# Designing a nanobody against an Acinetobacter Rieske domain-containing protein

Target sequence: MIQQWIPILPSVLLEPKEVIQAFVQDIEVVIWRSEQGRVQIWENRCPHRSVRLSLGEVHGESLICAYHGWQFSADHGQCQRIPAQPTQRVPSTLCSTTYAVAEHDGMIWFGGHSHENQSLDMPQSSSYHHYAGSVHLQGDLTDIQQVLSAWGTQIAPWQWQLTQADLDAMLWLTPIQQDQAMLHMMKHSSHSLADAFHRLQKIRDQIENKQEISYV

Starting nanobody, with both chains numbered sequentially: QVQLQESGGGLVQAGGSLRLSCAASGTRLKIFNEGWYRQAPGKERELVASIVFGWLTDYADSVKGRFTISRDNAKNTVYLQMNSLKPEDTAVYYCAVSTNFNGNLESGNAYWGQGTQVTVSS

Structure prediction before any mutation:
């Protein structure tokens, strides 16, 4: 099965040196940005003792595990330093599990295993660069996508262009876990943040109320 | 391990005010989604207010205009200012937080406080 690029995190929500725990397609990931601004998406598990890497800290171009201070480079997740054994050479096979990542049009994208995804098309470019908010969604993913297609035109597997007369915006859908997703909105600069976020809340309410009504 | 310390509950006369606090500790993780829930005897737990990324607020219809959720980033504390309290606001109030960027507060990925009793006398 060819894996698609999945939008996971608006770029404005990840500052340099920040570390974020997240889920995508039932995979627990750590998302972090180096001091130089490089974005990384790794399995959220330290190779040493399976401690969550999201508990760690960014130092330069590396993520430092909270448990024993093992240092993993943004360059392929390779362990570069084991503080308890500072003179010992670190085996080249000692790496965190990394995932393909792209940053495009104000969005960070998850690409899974990069060697398996080299044939995937890059995400479509858009002119919607102003983050307007995000909402959590509870519901079956297929039902969510059907409701979103009533609000706008689906232009890619995880993207809808809103075409309602009073708001010009783009929606990105992140599959998180079973019956859980997150919906992100980017708007055109001409629209107010408050109006856009209010619309996003209305879409969520319709998704969640419609699903409740459908199953009663 | 996230630990939540709730405070500010108690007995208050109708029309009065209370401010609930929920301080989070025991994690280096950024807290993205926070909320207050309440459960009255014999009723289901309901969302009262939520705050995402420290500024995207949402409220139950029954409390709009009376309650305000806010966050103090420096203290890692979320507040619920409750004004114009009514007897029907009587409930145990629970703080909930998520250290997972895209975690749902109502999922198993959220951490919950032990609850604080709010009682509004008529």
């Amino acid at each position: 099965m060819i894996q698609q690029w999945i939008p996971i995190l608006p770029s404005v929500l990840l500052e340099p040196k920040e570390v974020i725990q997240a889920f995508v397609q039932d995979i627990e990931v750590v998302i972090w940005r180096s001091e130089q601004g490089r974005v990384q998406i790794w399995e959220n598990r330290c190779p040493h003792r399976s401690v969550r890497l999201s508990l760690g800290e960014v130092h330069g171009e590396s993520l430092i595990c909270a448990y024993h201070g093992w240092q993993f480079s943004a360059d392929h997740g390779q362990c570069q330093r084991i503080p308890a054994q500072p003179t010992q050479r670190v085996p080249s096979t000692l790496c965190s599990t990394t995932y393909a990542v792209a940053e495009h049009d104000g969005m960070i994208w998850f690409g899974g295993h990069s060697h398996e995804n080299q044939s995937l098309d890059m995400p479509q470019s858009s002119s919607y660069h102003h983050y307007a908010g995000s909402v959590h969604l509870q519901g079956d993913l297929t039902d969510i996508q059907q409701v979103l297609s009533a609000w706008g035109t689906q232009i890619a597997p995880w993207q809808w262009q809103l075409t309602q007369a009073d708001l010009d915006a783009m929606l990105w859908l992140t599959p998180i876990q079973q019956d859980q997703a997150m919906l992100h909105m980017m708007k055109h600069s001409s629209h107010s943040l408050a109006d856009a976020f209010h619309r996003l809340q209305k879409i969520r309410d319709q998704i969640e109320n419609k699903q409740e009504i459908s199953y009663v | 391990q996230v630990q939540l310390q709730e405070s500010g509950g108690g007995l208050v006369q109708a029309g009065g005010s209370l401010r609930l606090s929920c301080a989070a500790s025991g994690t280096r993780l950024k807290i993205f989604n926070e909320g207050w829930y309440r459960q009255a005897p014999g009723k289901e737990r309901e969302l009262v207010a939520s705050i995402v990324f420290g500024w995207l607020t949402d409220y139950a219809d029954s409390v709009k205009g009376r309650f305000t959720i806010s966050r103090d980033n420096a203290k890692n504390t979320v507040y619920l200012q409750m004004n114009s309290l009514k007897p029907e606001d009587t409930a145990v109030y629970y703080c909930a937080v998520s250290t997972n960027f895209n975690g749902n507060l109502e999922s198993g990925n959220a951490y919950w406080g032990q609850g604080t009793q709010v009682t509004v006398s008529s």

All structures here are predictions, and every binding outcome is computed from them rather than measured.

## The CDR3 core and its neighbours

Do the binder replacements Phe101Arg, Asn102Lys and Asn104His improve predicted binding over the starting design? No, it declines sharply, and the variant cannot be placed reliably. Phe101 originally sits in a largely hydrophobic pocket lined by the target's Leu9, Leu13, Ile20, Ala22, Met182 and His184, with Asn102 alongside. Burying positive charges there is probably costly, though the three effects cannot be separated.

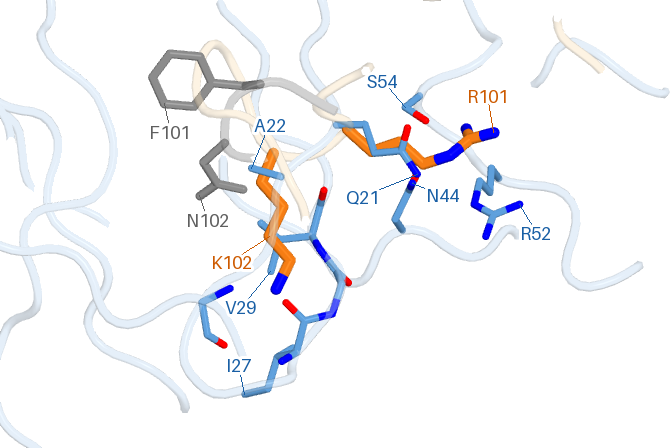
Phe101Arg and Asn102Lys, laid onto the earlier pose near target Gln21 and Ala22, with old side chains gray, new ones orange and target residues blue. Only one of the repeated predictions is pictured each time, with dashes for its possible hydrogen bonds; the description keeps to bonds found in a majority of the models.

Is predicted binding lost with Leu56Phe, Asn100Ser and Phe101Trp? No, it is gained, and this variant becomes the incumbent, the design to beat. Trp101 keeps the backbone pairing with the target's Gln21, reaches Pro10 and hydrogen-bonds to the Ile8 backbone. Phe56 meets target Phe197 and Leu200, while Ser100 gives up target Phe23. Fuller pocket filling is plausible, but the credit is shared.

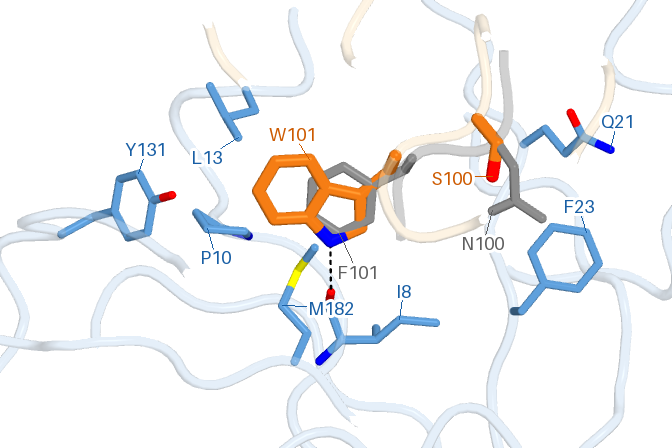
Phe101Trp and Asn100Ser near target Ile8, Pro10 and Gln21.

## CDR1 and the CDR3 flank

Does Arg28His, in CDR1, leave less predicted affinity than the incumbent has? No, about the same. Arg28 only grazes the target's Glu57 in this model, whereas histidine rests against it and hydrogen-bonds to the Gly56 backbone. The position seems tolerant, and arginine stays.

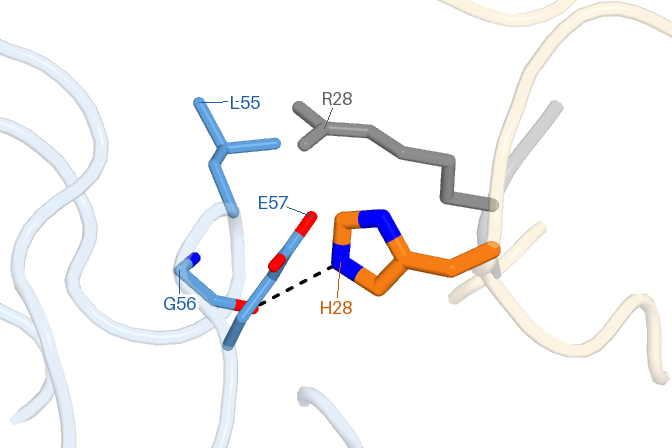
Arg28His beside target Gly56 and Glu57.

Is the Ser107Trp variant predicted to be a poorer binder? No, an equivalent one. This CDR3 serine has no consistent partner, while tryptophan spreads across the target's Phe23, Ile176, Gln177 and Gln180. Extra contact does not guarantee a gain, and the replacement is dropped.

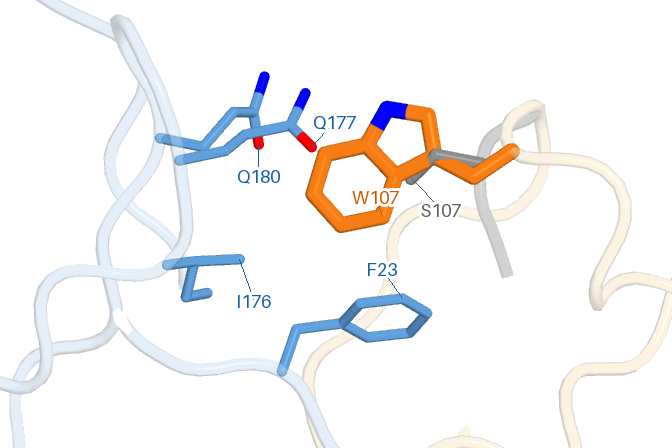
Ser107Trp against target Phe23, Ile176, Gln177 and Gln180.

Does Leu29Lys improve modelled binding? Yes, and it joins the incumbent. Leucine only brushes the target's Val19, Ser54 and Leu55. Lysine lies along Leu55 and hydrogen-bonds to the backbones of Ser54 and Gly56, so this edge may suit a polar tip better than a loosely held hydrophobic group.

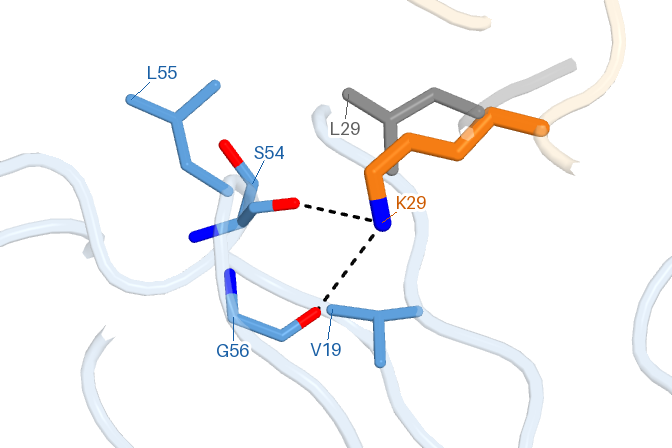
Leu29Lys near target Ser54, Leu55 and Gly56.

Is predicted binding lost with Lys30Phe? Yes, it declines. Lys30 forms a salt bridge with the target's Glu18, which phenylalanine trades for a glancing contact with Val19. The binder also shifts, suggesting that the charge pair helps position CDR1. Lysine stays.

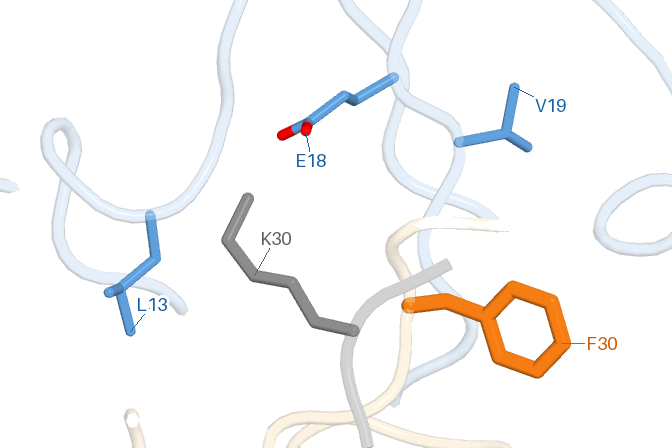
Lys30Phe near target Glu18 and Val19.

## CDR2 and the helical face

Does the Asp58Leu variant retain less predicted affinity? Yes, it retains less and is discarded. Asp58 pairs with Arg204 on a target helix, while leucine scarcely reaches that arginine or Ile213. Losing the complementary charge is the likely cost.

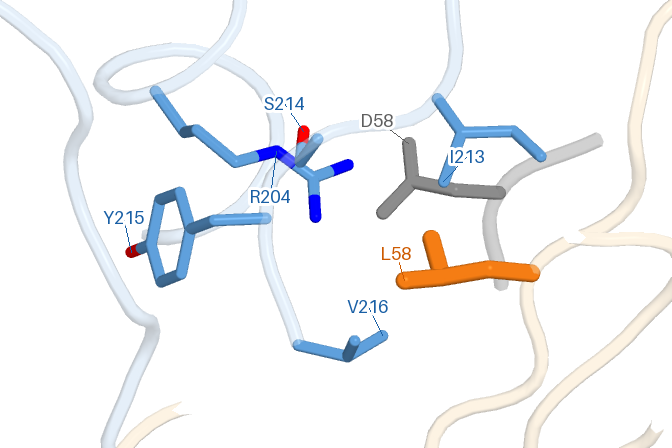
Asp58Leu near target Arg204 and Ile213.

Is Phe56Leu, which restores the original residue, predicted to give a poorer binder? No, an equivalent one. Phe56 lies against the target's Val135, Phe197 and Gln201, and leucine keeps all but Phe197. Phenylalanine stays, though its ring seems dispensable, hinting that the earlier joint gain came from CDR3.

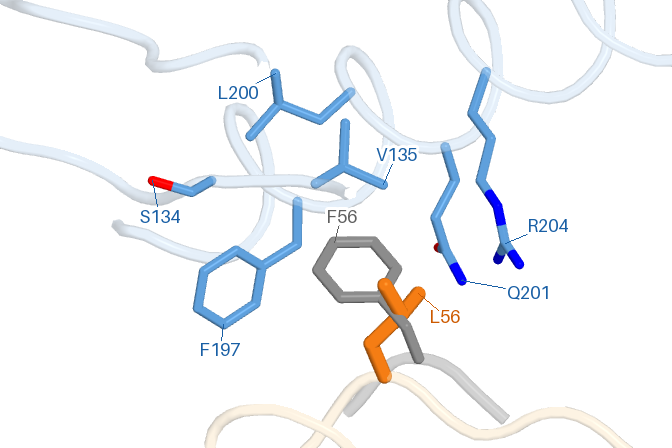
Phe56Leu near target Val135, Phe197 and Gln201.

## The rim and the central pocket

Does Gly108Ser improve predicted binding over the incumbent? No, it is on a par. This CDR3 glycine skims the target's Gln21, and serine adds a hydrogen bond to Arg52. That bond may merely substitute for one to water, and glycine is kept.

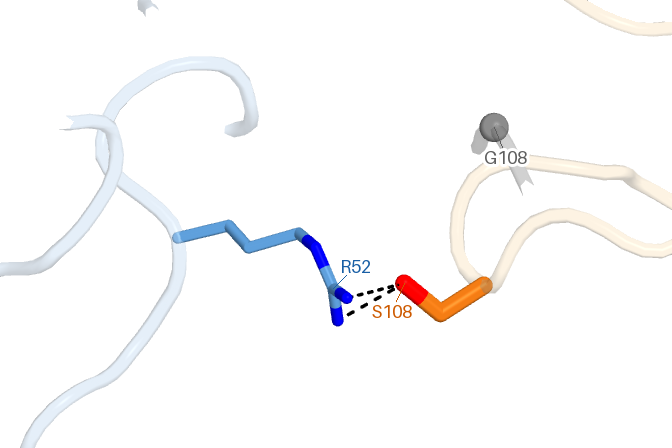
Gly108Ser beside target Arg52, with the old binder laid onto the new pose.

Is modelled binding lost with Lys29Pro? No, it is preserved, although proline gives up lysine's contacts with target Ser54, Leu55 and Gly56. The binder's Lys30 and Phe32 gain contacts with target Leu13, which may compensate, as might a stiffer loop. Lysine stays, but its hydrogen bonds appear nonessential.

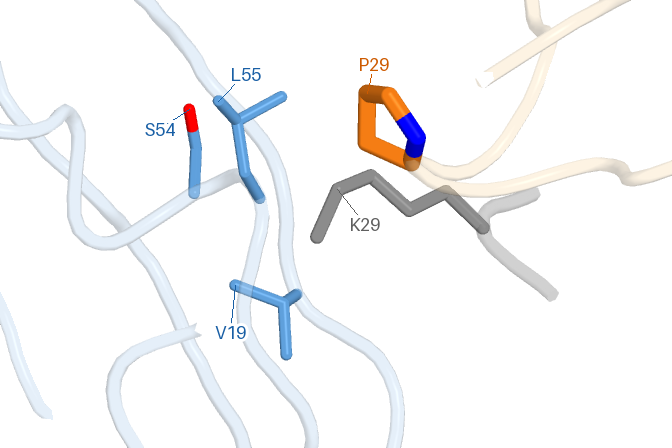
Lys29Pro near target Ser54 and Leu55, with the old binder laid onto the new pose.

Does a variant with Val52Glu, Phe56Val and Gly103Tyr retain less predicted affinity? Yes, and it is set aside. Glu52, like valine, hardly meets the target's His136, and Tyr103 leans on target Phe23. Val56 loses the packing against target Phe197 and Gln201. Valine may be too short, but either companion replacement could contribute.

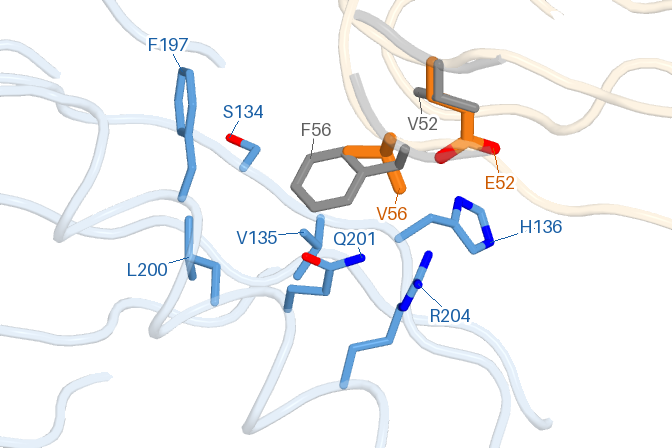
Phe56Val and Val52Glu near target Val135, His136 and Phe197.

Do Lys29Thr, Trp101Thr and Asn102Gln make a poorer binder in the model? Yes, a far poorer one, with a shifted pose. Thr101 keeps only target Ala22 and the backbone pairing with Gln21. Gln102 loses the hydrogen bond to the target's Phe23 backbone, and Thr29 holds only target Ser54. The emptied pocket is the leading suspect, though this trial does not isolate it.

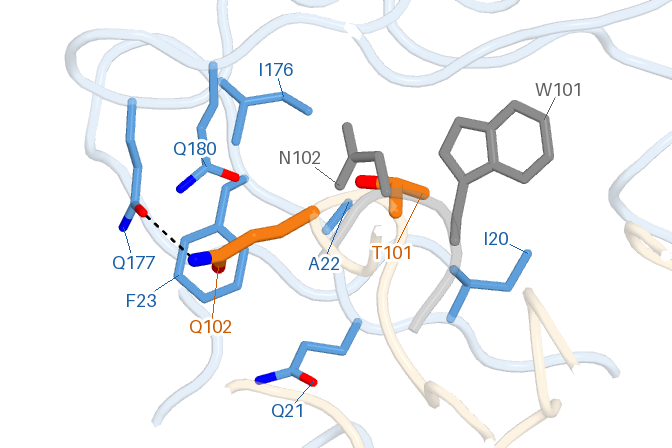
Trp101Thr and Asn102Gln near target Gln21, Ala22 and Phe23.

Do Lys30Asn, Trp55Ser and Asn102Leu improve predicted binding? No, it falls steeply, and no dependable pose emerges. The replacements remove Lys30's charge opposite target Glu18, Trp55's bulk against target Ala194, Phe197 and His198, and the amide with which Asn102 can bond to the target backbone. All three loops are affected, so the blame cannot be assigned.

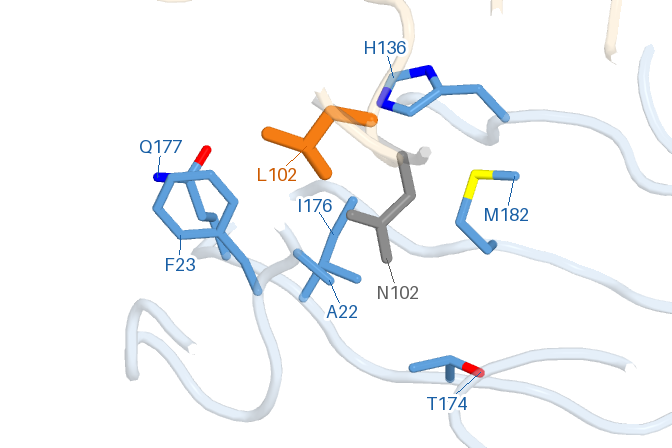
Asn102Leu near target Ala22, Phe23, Ile176 and Met182.

## The periphery of the loops

Is predicted binding lost with Asn104His alone? No, it is preserved. Asparagine grazes the target's Gln180, while histidine rests on it and adds a hydrogen bond. It is not adopted, but its neutrality points to positions 101 and 102 as the trouble in the first trial.

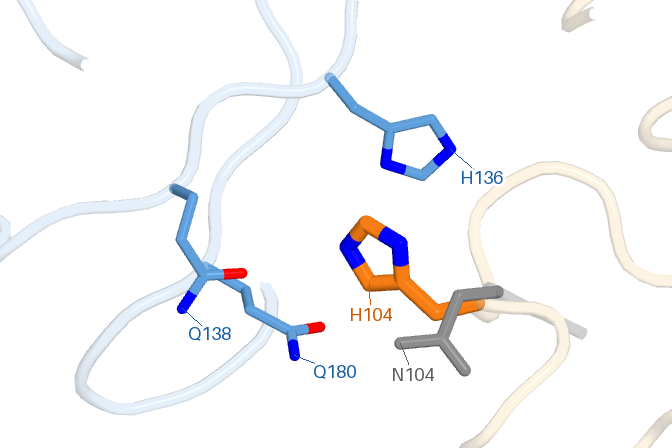
Asn104His near target His136, Gln138 and Gln180.

Does Asn104Arg leave less predicted affinity? No, about the same. Arginine makes as little contact with target Gln180 as asparagine does. The position probably faces solvent, and the incumbent stands.

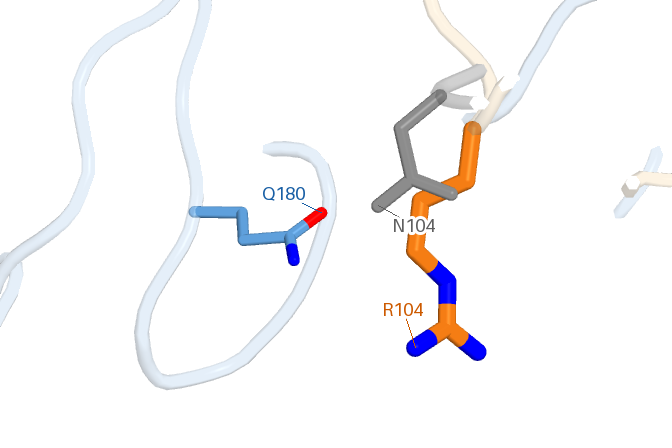
Asn104Arg beside target Gln180.

Is a variant with Lys29Thr, Phe56Leu and Ser107Glu predicted to be a poorer binder? Yes, a poorer one. Thr29 loses the hydrogen bonds to the target backbone, Leu56 keeps only target Phe197, and Glu107 finds no stable partner. Each position has tolerated a single replacement, so small losses may add up, or threonine or glutamate may be unsuitable.

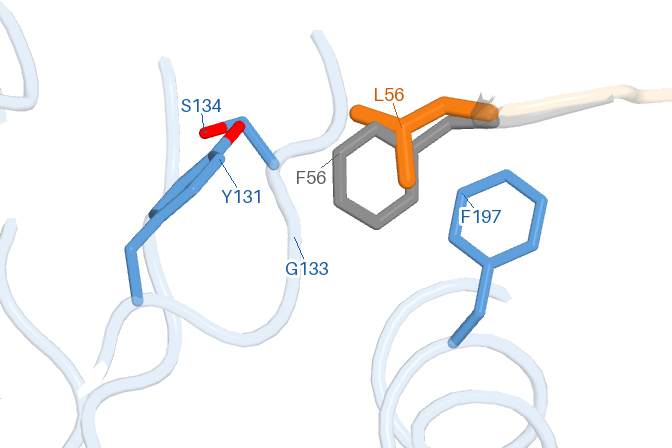
Phe56Leu near target Ser134 and Phe197, with the old binder laid onto the new pose.

Do Lys29Ser, Phe56Leu and Asp58Asn improve computed binding? No, it declines, and the incumbent remains. Ser29 and Leu56 make only faint contact, with target Ser54 and Ser134 respectively. Asn58 reduces the salt bridge with target Arg204 to a hydrogen bond. This fits a preference for negative charge at 58, although the other replacements may share responsibility.

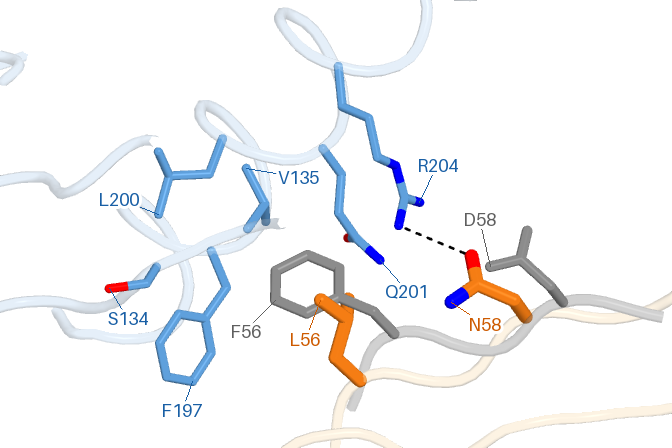
Phe56Leu and Asp58Asn near target Ser134, Phe197 and Arg204.

Is predicted binding lost with Asn109Tyr? No, it is gained, and the replacement is kept. This CDR3 asparagine offers only a backbone hydrogen bond to the target's Gln21. Tyrosine nestles among target Gln21, Phe23, Glu28 and Arg52, and hydrogen-bonds to Glu28, Asn44 and Arg52. A ring with a polar tip seems well matched to this mixed surface.

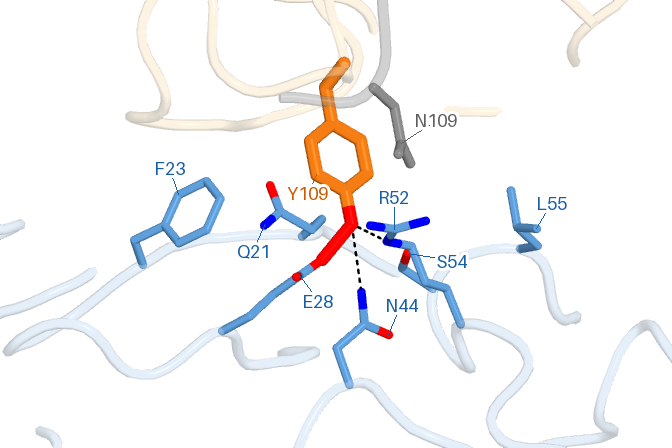
Asn109Tyr among target Gln21, Phe23, Glu28, Asn44 and Arg52.

## The whole interface

The best design carries Leu29Lys, Leu56Phe, Asn100Ser, Phe101Trp and Asn109Tyr. It is predicted to bind far better than the starting nanobody, with a confidently modelled interface.

Its sequence: QVQLQESGGGLVQAGGSLRLSCAASGTRKKIFNEGWYRQAPGKERELVASIVFGWFTDYADSVKGRFTISRDNAKNTVYLQMNSLKPEDTAVYYCAVSTSWNGNLESGYAYWGQGTQVTVSS

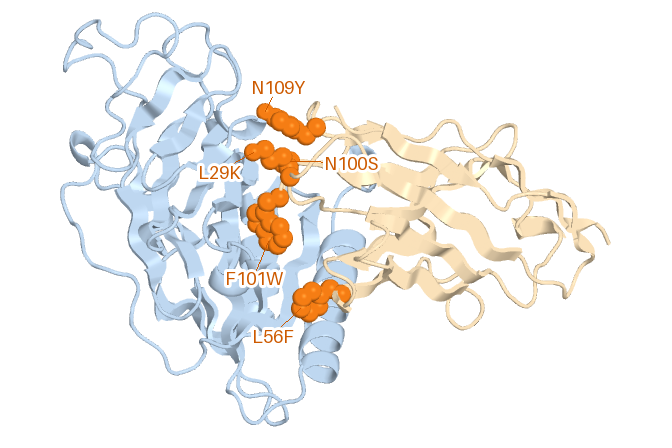
The final complex, with the target pale blue, the binder pale orange and the side chains that differ from the start as orange spheres.

The predictions favor a large aromatic at binder position 101, filling the pocket around target Leu9, Leu13 and Met182, with Asn102 bonded to the target backbone beside it. Evidence for both comes from combined replacements. Single replacements support Tyr109 near target Glu28 and Arg52, a positive residue at 30 facing Glu18, and a negative one at 58 facing Arg204.

On the binder, position 29 does better in the models with lysine or proline than with leucine, and 56 accepts phenylalanine or leucine, next to Trp55 on the target's helical face. Positions 28, 104, 107 and 108 gain nothing from the single replacements tried. The predictions argue against small or charged residues in the central pocket, and against trading either the Glu18 or the Arg204 salt bridge for hydrophobic bulk.